The binder covers a surface of 30S ribosomal protein S20 from Heliorestis where an exposed strand edge lies among helices and many lysine and arginine side chains. All structures and outcomes here are computed rather than measured, with changes in binding reflecting how a structure prediction model rates each variant's interface.

Target sequence, possibly one domain of the protein: MIKKRIAKKREKAAFLEGEAKEQFIADAKAARRIKRAINRATRRQQHKAEQSRYRVMINNAKMFVTNVANEEEALKKASTHRTFKEQVRMAKSAGREPNISVQILEK

Starting sequence of the 76-residue minibinder: LTIVLSPTPDGGIAVEEIDLEPDDDLEDALDTLAETIAEIEDFIAEQGPAASPYTFRALRRLRREYRRVRRRAAAQ

Co-folded model of the target and the binder:
């Protein structure tokens, strides 16, 4: 069955005739679209506020720049790349551990 | 999105890779590109006349990719 808010809007529309009814319904649909757009923008702004730019450097040779929430995510993302994996292999083939650093970059 | 950078012998910056995964958030990708472009623009300004041609090349590549991702985001 229709929710109380939806039923109230339909009752009001049924009271209105012809063009006024169609205008009322169209205005309600437009309002819902605007509200959804505002909610999306708010979530994006909050997500953006929680992101930071990180630089992952390996063996003083390659730098990986990404915009993520924390150092662990930055390292994980960089480690998926072929270039990063190549640097790990190069260091280990030379009998060394790879030299990895993660730095947050200020805005 | 992940941007892979390397130093050049003349003290500049080169872009080795701009990796956009199919499931990456395009708005996050645009943010990362825009912020990296701004950083490179600042780096060029700091170097002045001594700025490396490689760094200008990197900037051009980043700007091209930014436009590509922006068009893709607009098509969704």
């Amino acid at each position: 069955m229709i929710k109380k808010r939806i039923a109230k809007k339909r009752e009001k529309a049924a009271f209105l005739e012809g063009e006024a009814k169609e205008q009322f319904i169209a205005d309600a649909k437009a309002a819902r679209r605007i509200k959804r757009a505002i909610n999306r923008a708010t979530r994006r702004q909050q997500h953006k506020a929680e992101q930071s730019r990180y630089r992952v450097m390996i063996n003083n040779a390659k730098m990986f720049v990404t915009n993520v929430a924390n150092e662990e995510e930055a390292l994980k993302k960089a480690s998926t790349h072929r270039t990063f994996k190549e640097q790990v292999r190069m260091a280990k083939s030379a009998g060394r551990e790879p030299n990895i650093s993660v730095q947050i970059l200020e805005k | 999105l992940t941007i892979v950078l390397s130093p050049t012998p003349d003290g500049g910056i080169a872009v080795e890779e701009i990796d956009l995964e199919p499931d990456d958030d395009l708005e996050d990708a645009l943010d990362t590109l825009a912020e990296t472009i701004a950083e490179i623009e600042d780096f060029i300004a700091e170097q002045g006349p001594a700025a490396s041609p490689y760094t200008f090349r990197a900037l051009r590549r980043l700007r091209r990719e930014y436009r590509r991702v922006r068009r893709r985001a607009a098509a969704q």

In the starting model, the binder's first strand pairs with the target's edge strand, with backbone hydrogen bonds from Ile3 to the target's Val65 and from Leu5 to its Met63. The binder's second strand reaches Lys62 and His81 of the target, while its first helix presents acidic side chains to Arg44, His47, Lys48, Arg53 and Arg55. Each trial makes one mutation in the parent sequence, meaning the best design so far, and is compared with that parent.

Trial 1 makes L1M at the binder's N-terminus, and predicted binding is reduced. In the parent, Leu1 forms a backbone hydrogen bond to the target's Thr66, whereas the variant cannot be placed on the target with confidence. Methionine is unbranched and more flexible than leucine but offers the same backbone groups, so the contact does not explain the loss. Leu1 stays.

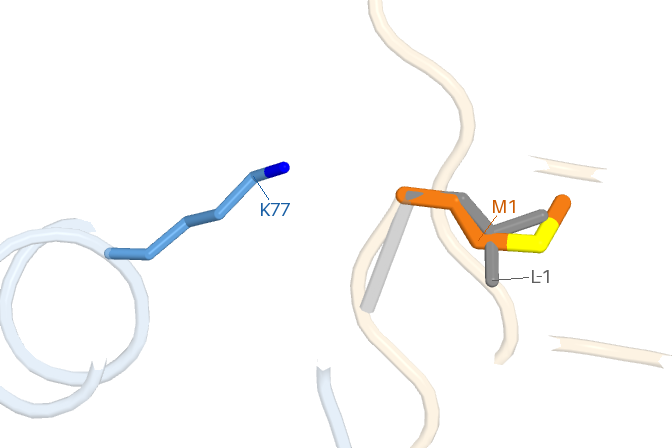
L1M near the target's Lys77, with the variant laid onto the earlier design's pose; in the close-ups, the old side chain is gray, the new one orange and target residues blue. Throughout, dashed lines are the polar contacts of just the one model drawn; only those that persist from model to model count as bonds in the text.

Trial 2, E16Y in the binder's second strand, gives a poorer predicted binder. Glu16 forms a salt bridge with the target's Lys62, and with tyrosine in its place the model finds no reliable arrangement of the complex. A neutral aromatic ring cannot supply the charge that pairs with lysine, which is a likely reason. The mutation is discarded.

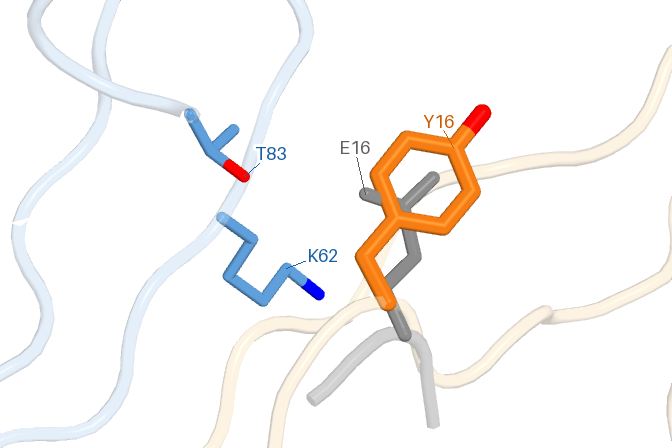
E16Y with the target's Lys62 and Thr83.

In trial 3, D19Q, further along the same strand, is computed to be unfavorable. Asp19 lies against the target's His81 and hydrogen-bonds to it, while the glutamine variant has no dependable docking position. Glutamine can also form hydrogen bonds, but it is longer and uncharged, so either the reach or the charge of aspartate may matter. The parent keeps Asp19.

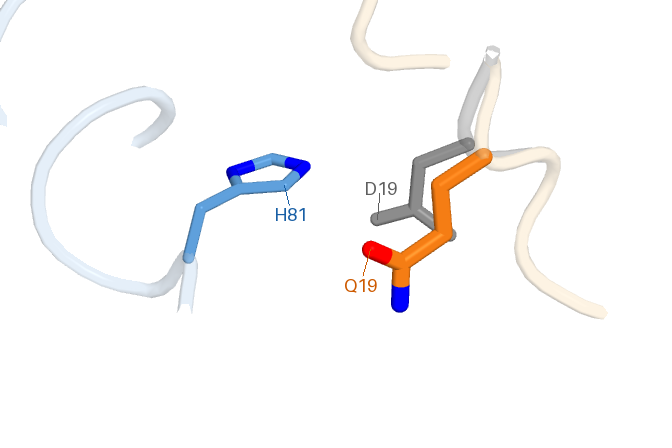
D19Q beside the target's His81, with the variant laid onto the earlier design's pose.

Trial 4 introduces E46A in the binder's first helix, and predicted binding is improved. Neither glutamate nor alanine makes a persistent contact with the target, so the contacts do not account for the gain. Alanine is a strong helix former, and removing a charge from this acidic helix may ease repulsion within the binder. E46A enters the parent sequence.

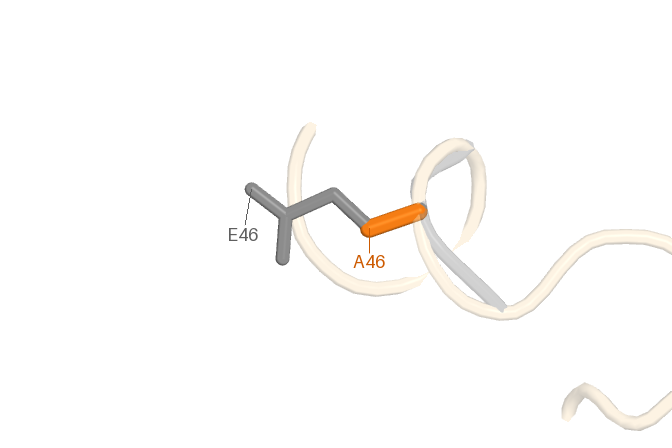
E46A, with the old binder laid onto the new pose and no target residue close enough to be drawn.

The mutation in trial 5, E39Y in the same helix, is predicted to impair binding. In this parent, Glu39 forms a salt bridge with the target's Arg53, whereas tyrosine only grazes the target's Met63. A marginal nonpolar contact appears to be a poor exchange for a charge pair, and Glu39 is retained.

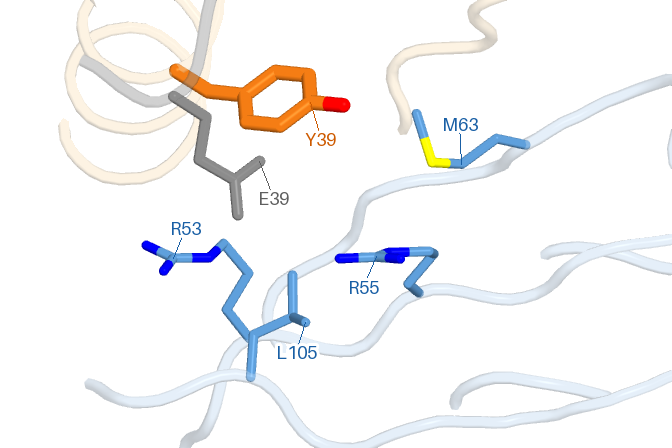
E39Y among the target's Arg53, Arg55, Met63 and Leu105.

Trial 6 tests D42A, also in the first helix, and yields a better predicted binder. The position has no lasting contact with the target before or after, so any explanation is indirect. Aspartate is a poor helix former, and alanine may steady the helix that carries the binder's acidic contacts. D42A is carried forward alongside E46A.

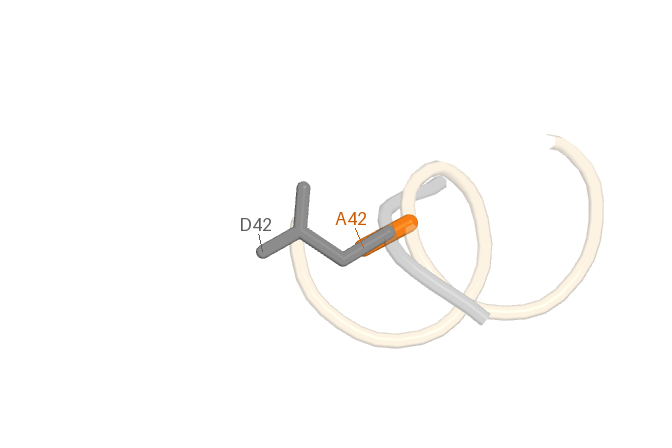
D42A, with no target residue close enough to be drawn.

With E39P in trial 7, predicted binding is sharply reduced. The binder's Glu39 now bridges to both Arg53 and Arg55 of the target, and proline keeps no steady contact with either or with any other target residue. Besides removing the charge, proline lacks the amide hydrogen needed for helical hydrogen bonding and may distort the helix. The parent is left as it was.

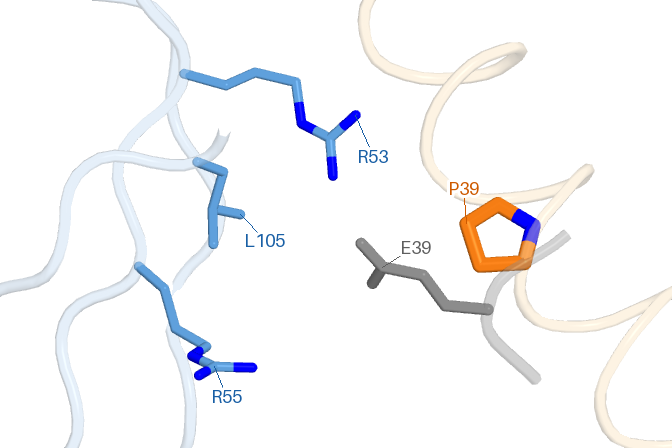
E39P with the target's Arg53, Arg55 and Leu105.

Trial 8 places T2Y in the binder's first strand, a mutation computed to be strongly unfavorable. Thr2 rests against the target's Phe64 and His81, but the tyrosine variant yields no trustworthy model of the complex. Threonine is compact and β-branched, which suits a strand, and a large ring may not fit where the two backbones must come together. Thr2 remains.

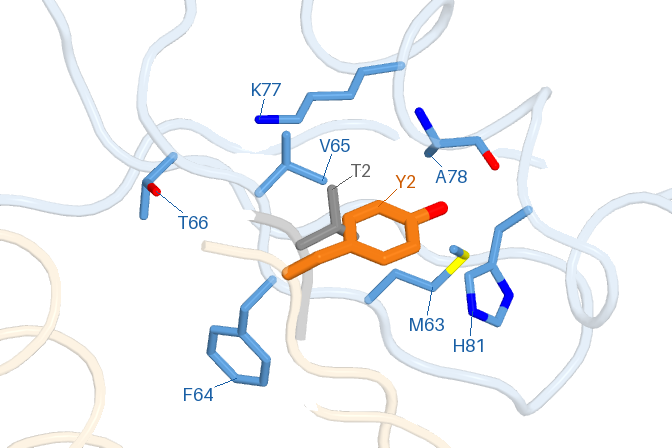
T2Y with the target's Met63, Phe64, Val65, Thr66, Lys77, Ala78 and His81.

Trial 9, I3R at the adjacent position, produces a much poorer predicted binder. The backbone of Ile3 pairs with that of the target's Val65, and after the mutation the binder's placement becomes uncertain. Arginine could in principle make the same hydrogen bond, so the side chain is the probable cause: it gives up a nonpolar, strand-favoring shape and brings positive charge toward an already basic target. It is not adopted.

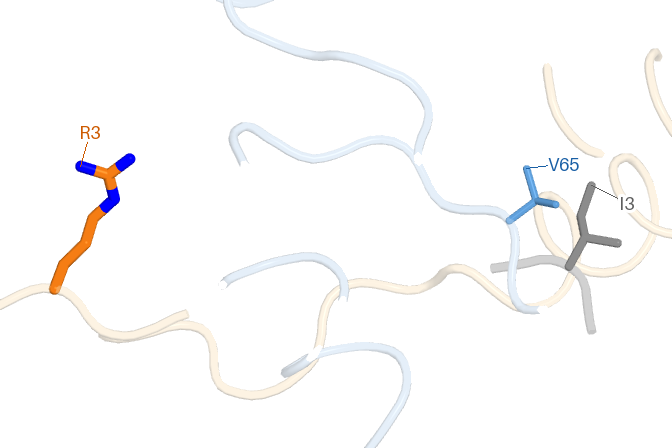
I3R beside the target's Val65, with the variant laid onto the earlier design's pose.

In trial 10, V4N is predicted to impair binding severely. Val4, in the binder's first strand, sits against the ring of the target's Phe64, while the asparagine variant does not settle into a credible pose. Asparagine is similar in size but polar and less suited to a strand, so it plausibly weakens both the hydrophobic contact and the pairing. Valine is kept.

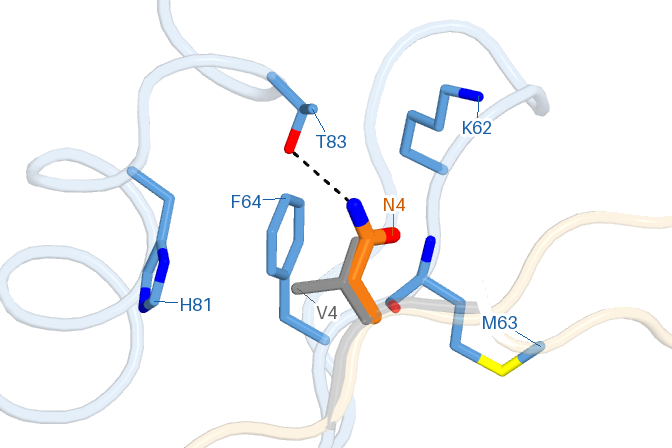
V4N with the target's Lys62, Met63, Phe64, His81 and Thr83.

Trial 11 returns to the first helix with E35I, and predicted binding is reduced. Glu35 both lies along the target's Arg53 and forms a salt bridge with it. Isoleucine preserves the packing but not the bridge, which suggests that nonpolar contact with this arginine does not fully replace a complementary charge. The mutation is set aside.

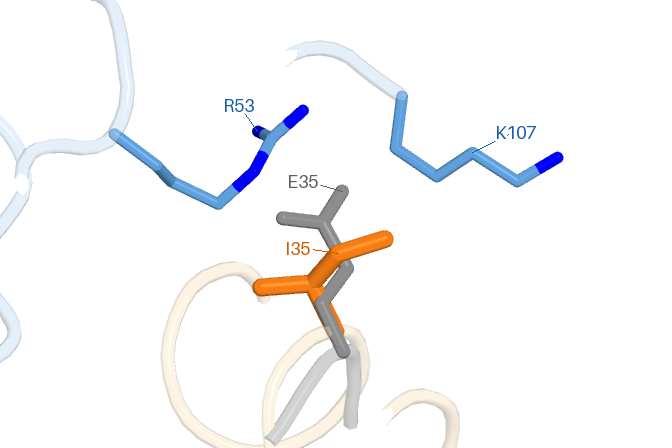
E35I with the target's Arg53 and Lys107.

Trial 12 applies L1M to the parent that now carries E46A and D42A, and predicted binding is essentially unchanged. Met1 keeps the backbone hydrogen bond that Leu1 makes to the target's Thr66. The contrast with trial 1 shows that a mutation's computed effect can depend on the rest of the sequence, and this parent may simply hold its pose more firmly. Methionine offers no advantage in either setting, so Leu1 stays.

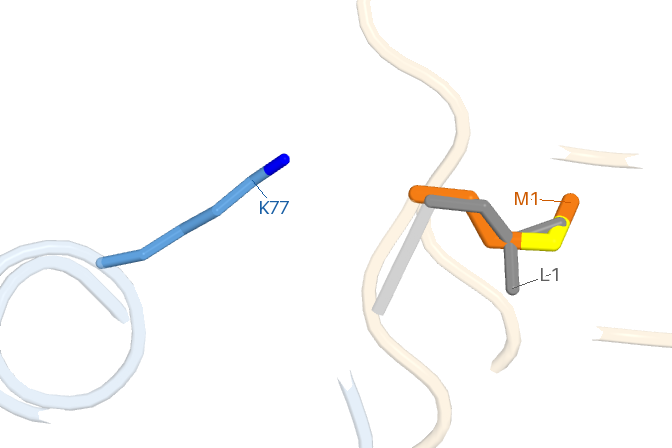
L1M near the target's Lys77.

I3V, in trial 13, also leaves predicted binding about the same. Valine preserves the backbone pairing with the target's Val65. Elsewhere, the binder's Thr32 gains a hydrogen bond to the target's Asn67, and its Glu35 gains one involving the backbone to Arg53, without a net benefit. Taken with I3R, this suggests that position 3 needs a nonpolar, β-branched residue more than it needs isoleucine's extra carbon. The parent retains Ile3.

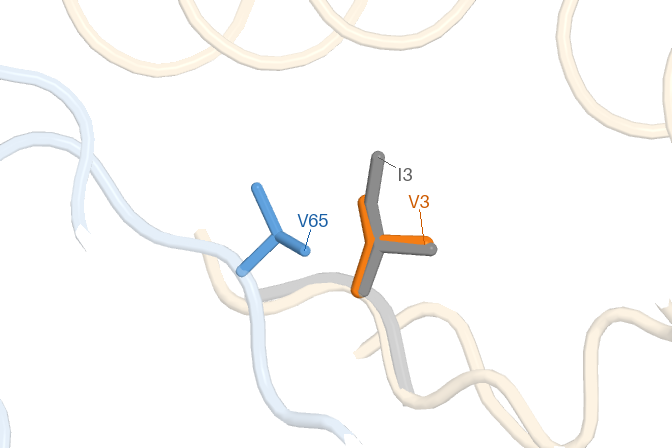
I3V beside the target's Val65.

Trial 14 makes E39W, which is computed to be highly unfavorable. Tryptophan packs against the target's Met63, but the salt bridges from Glu39 to Arg53 and Arg55 are gone. Tyrosine, proline and tryptophan differ greatly in shape, yet all lower predicted binding here, pointing to the missing negative charge as their shared defect. Glu39 is again retained.

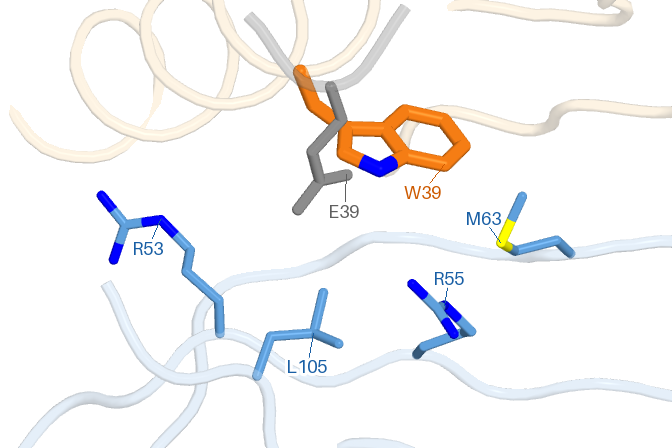
E39W among the target's Arg53, Arg55, Met63 and Leu105.

In trial 15, E17D in the binder's second strand improves predicted binding. Glu17 only brushes the target's His81, whereas Asp17 packs against it, hydrogen-bonds to it and forms a salt bridge with the target's Arg82. The binder's other contacts with His81 rearrange: Val4 now touches it, Thr2 no longer does, and Asp19 loses its hydrogen bond. Since the charge is the same, the gain probably comes from the shorter side chain holding its carboxylate in a better position. E17D joins the parent sequence.

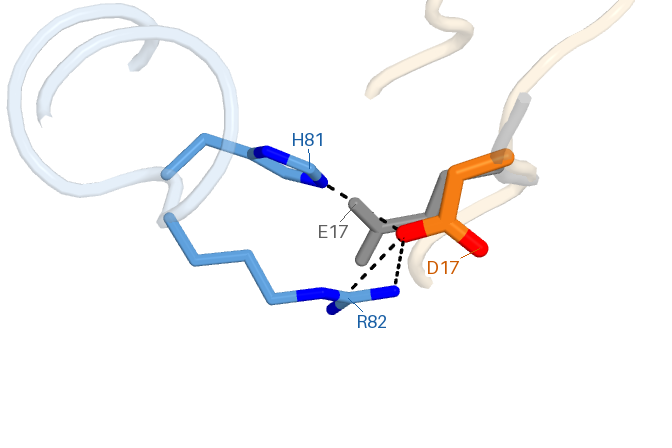
E17D with the target's His81 and Arg82.

Trial 16 moves to the binder's second helix with A73L, and predicted binding is effectively unchanged. Neither residue engages the target in a sustained way, and both suit a helix, so the added bulk has little evident means of affecting the interface. Ala73 is kept.

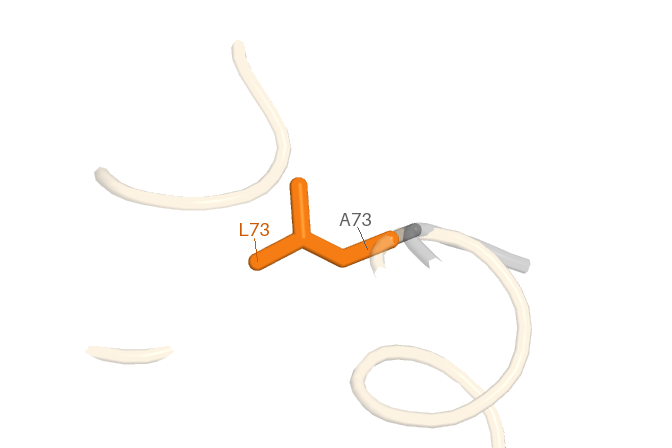
A73L, with no target residue close enough to be drawn.

T2K, in trial 17, makes a far poorer predicted binder. Thr2 packs against the target's Phe64, but the variant adopts a different pose in which Lys2 merely skims the target's Gln45. Positive charge may contribute, although neutral tyrosine is also very unfavorable here. The simpler inference is that this strand position needs a short side chain, and threonine stays.

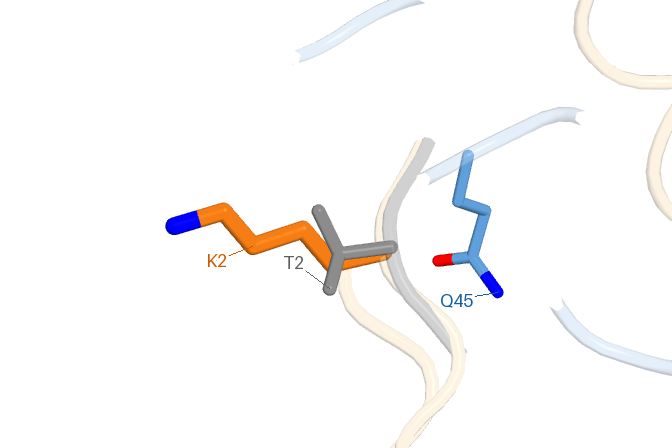
T2K near the target's Gln45, with the old binder laid onto the new pose.

Trial 18 introduces L5Y in the first strand, with no appreciable change in predicted binding. Like leucine, tyrosine pairs with the backbone of the target's Met63 and packs against that residue, and it also reaches the target's Val65. The binder's Pro7 gains contact with Met63, while its Glu39 loses the salt bridge to Arg55. The position evidently has room for a ring, but the gains and the loss may offset each other. Leu5 is retained.

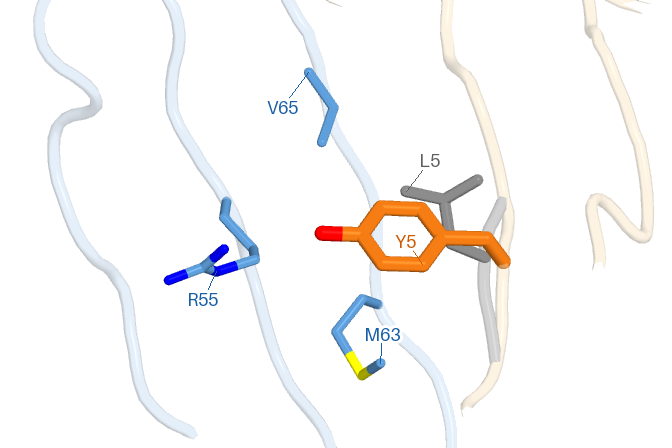
L5Y with the target's Arg55, Met63 and Val65.

The best design overall is the one from trial 15, which combines E17D, D42A and E46A. It is a far better predicted binder than the starting design, and its interface is modelled with confidence.

Final sequence: LTIVLSPTPDGGIAVEDIDLEPDDDLEDALDTLAETIAEIEAFIAAQGPAASPYTFRALRRLRREYRRVRRRAAAQ

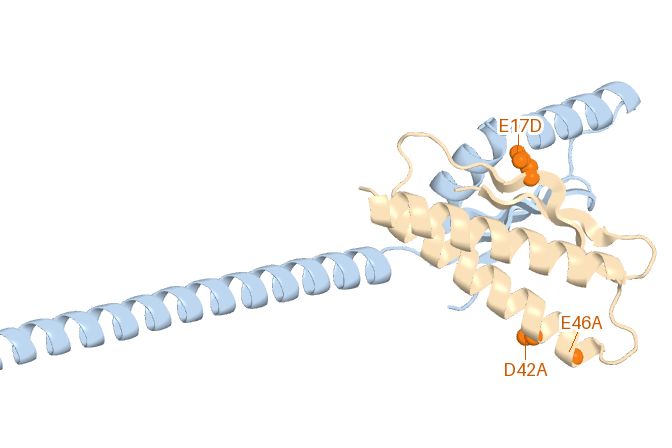
The whole final complex, with the target pale blue, the binder pale orange and the side chains that differ from the start as orange spheres.

Against this target, the predictions favor a binder strand that pairs with the backbone of Met63 and Val65. The binder's position 2 is best served by a compact residue such as threonine against the target's Phe64, and position 4 by a nonpolar one such as valine against Phe64, His81 and Thr83. Position 3 accepts isoleucine or valine, and position 5 leucine or tyrosine. Long or bulky side chains at position 2, arginine at 3 and asparagine at 4 are to be avoided.

Around this strand, the predictions favor acidic side chains facing the target's basic ones. On the binder's second strand these are Glu16 for Lys62, the shorter Asp17 for His81 and Arg82, and Asp19 beside His81. On its first helix they are Glu35 against Arg53 and Glu39 for Arg53 and Arg55, where hydrophobic replacements and proline are computed to be unfavorable. The binder's Asp24 also pairs with Lys77, and its Asp25, Glu27, Asp28 and Asp31 meet the patch formed by Arg44, His47 and Lys48, although no trial tests these positions. Negative charge appears most useful where it has a partner, and at helix positions 42 and 46, which have none on the target, the predictions favor alanine.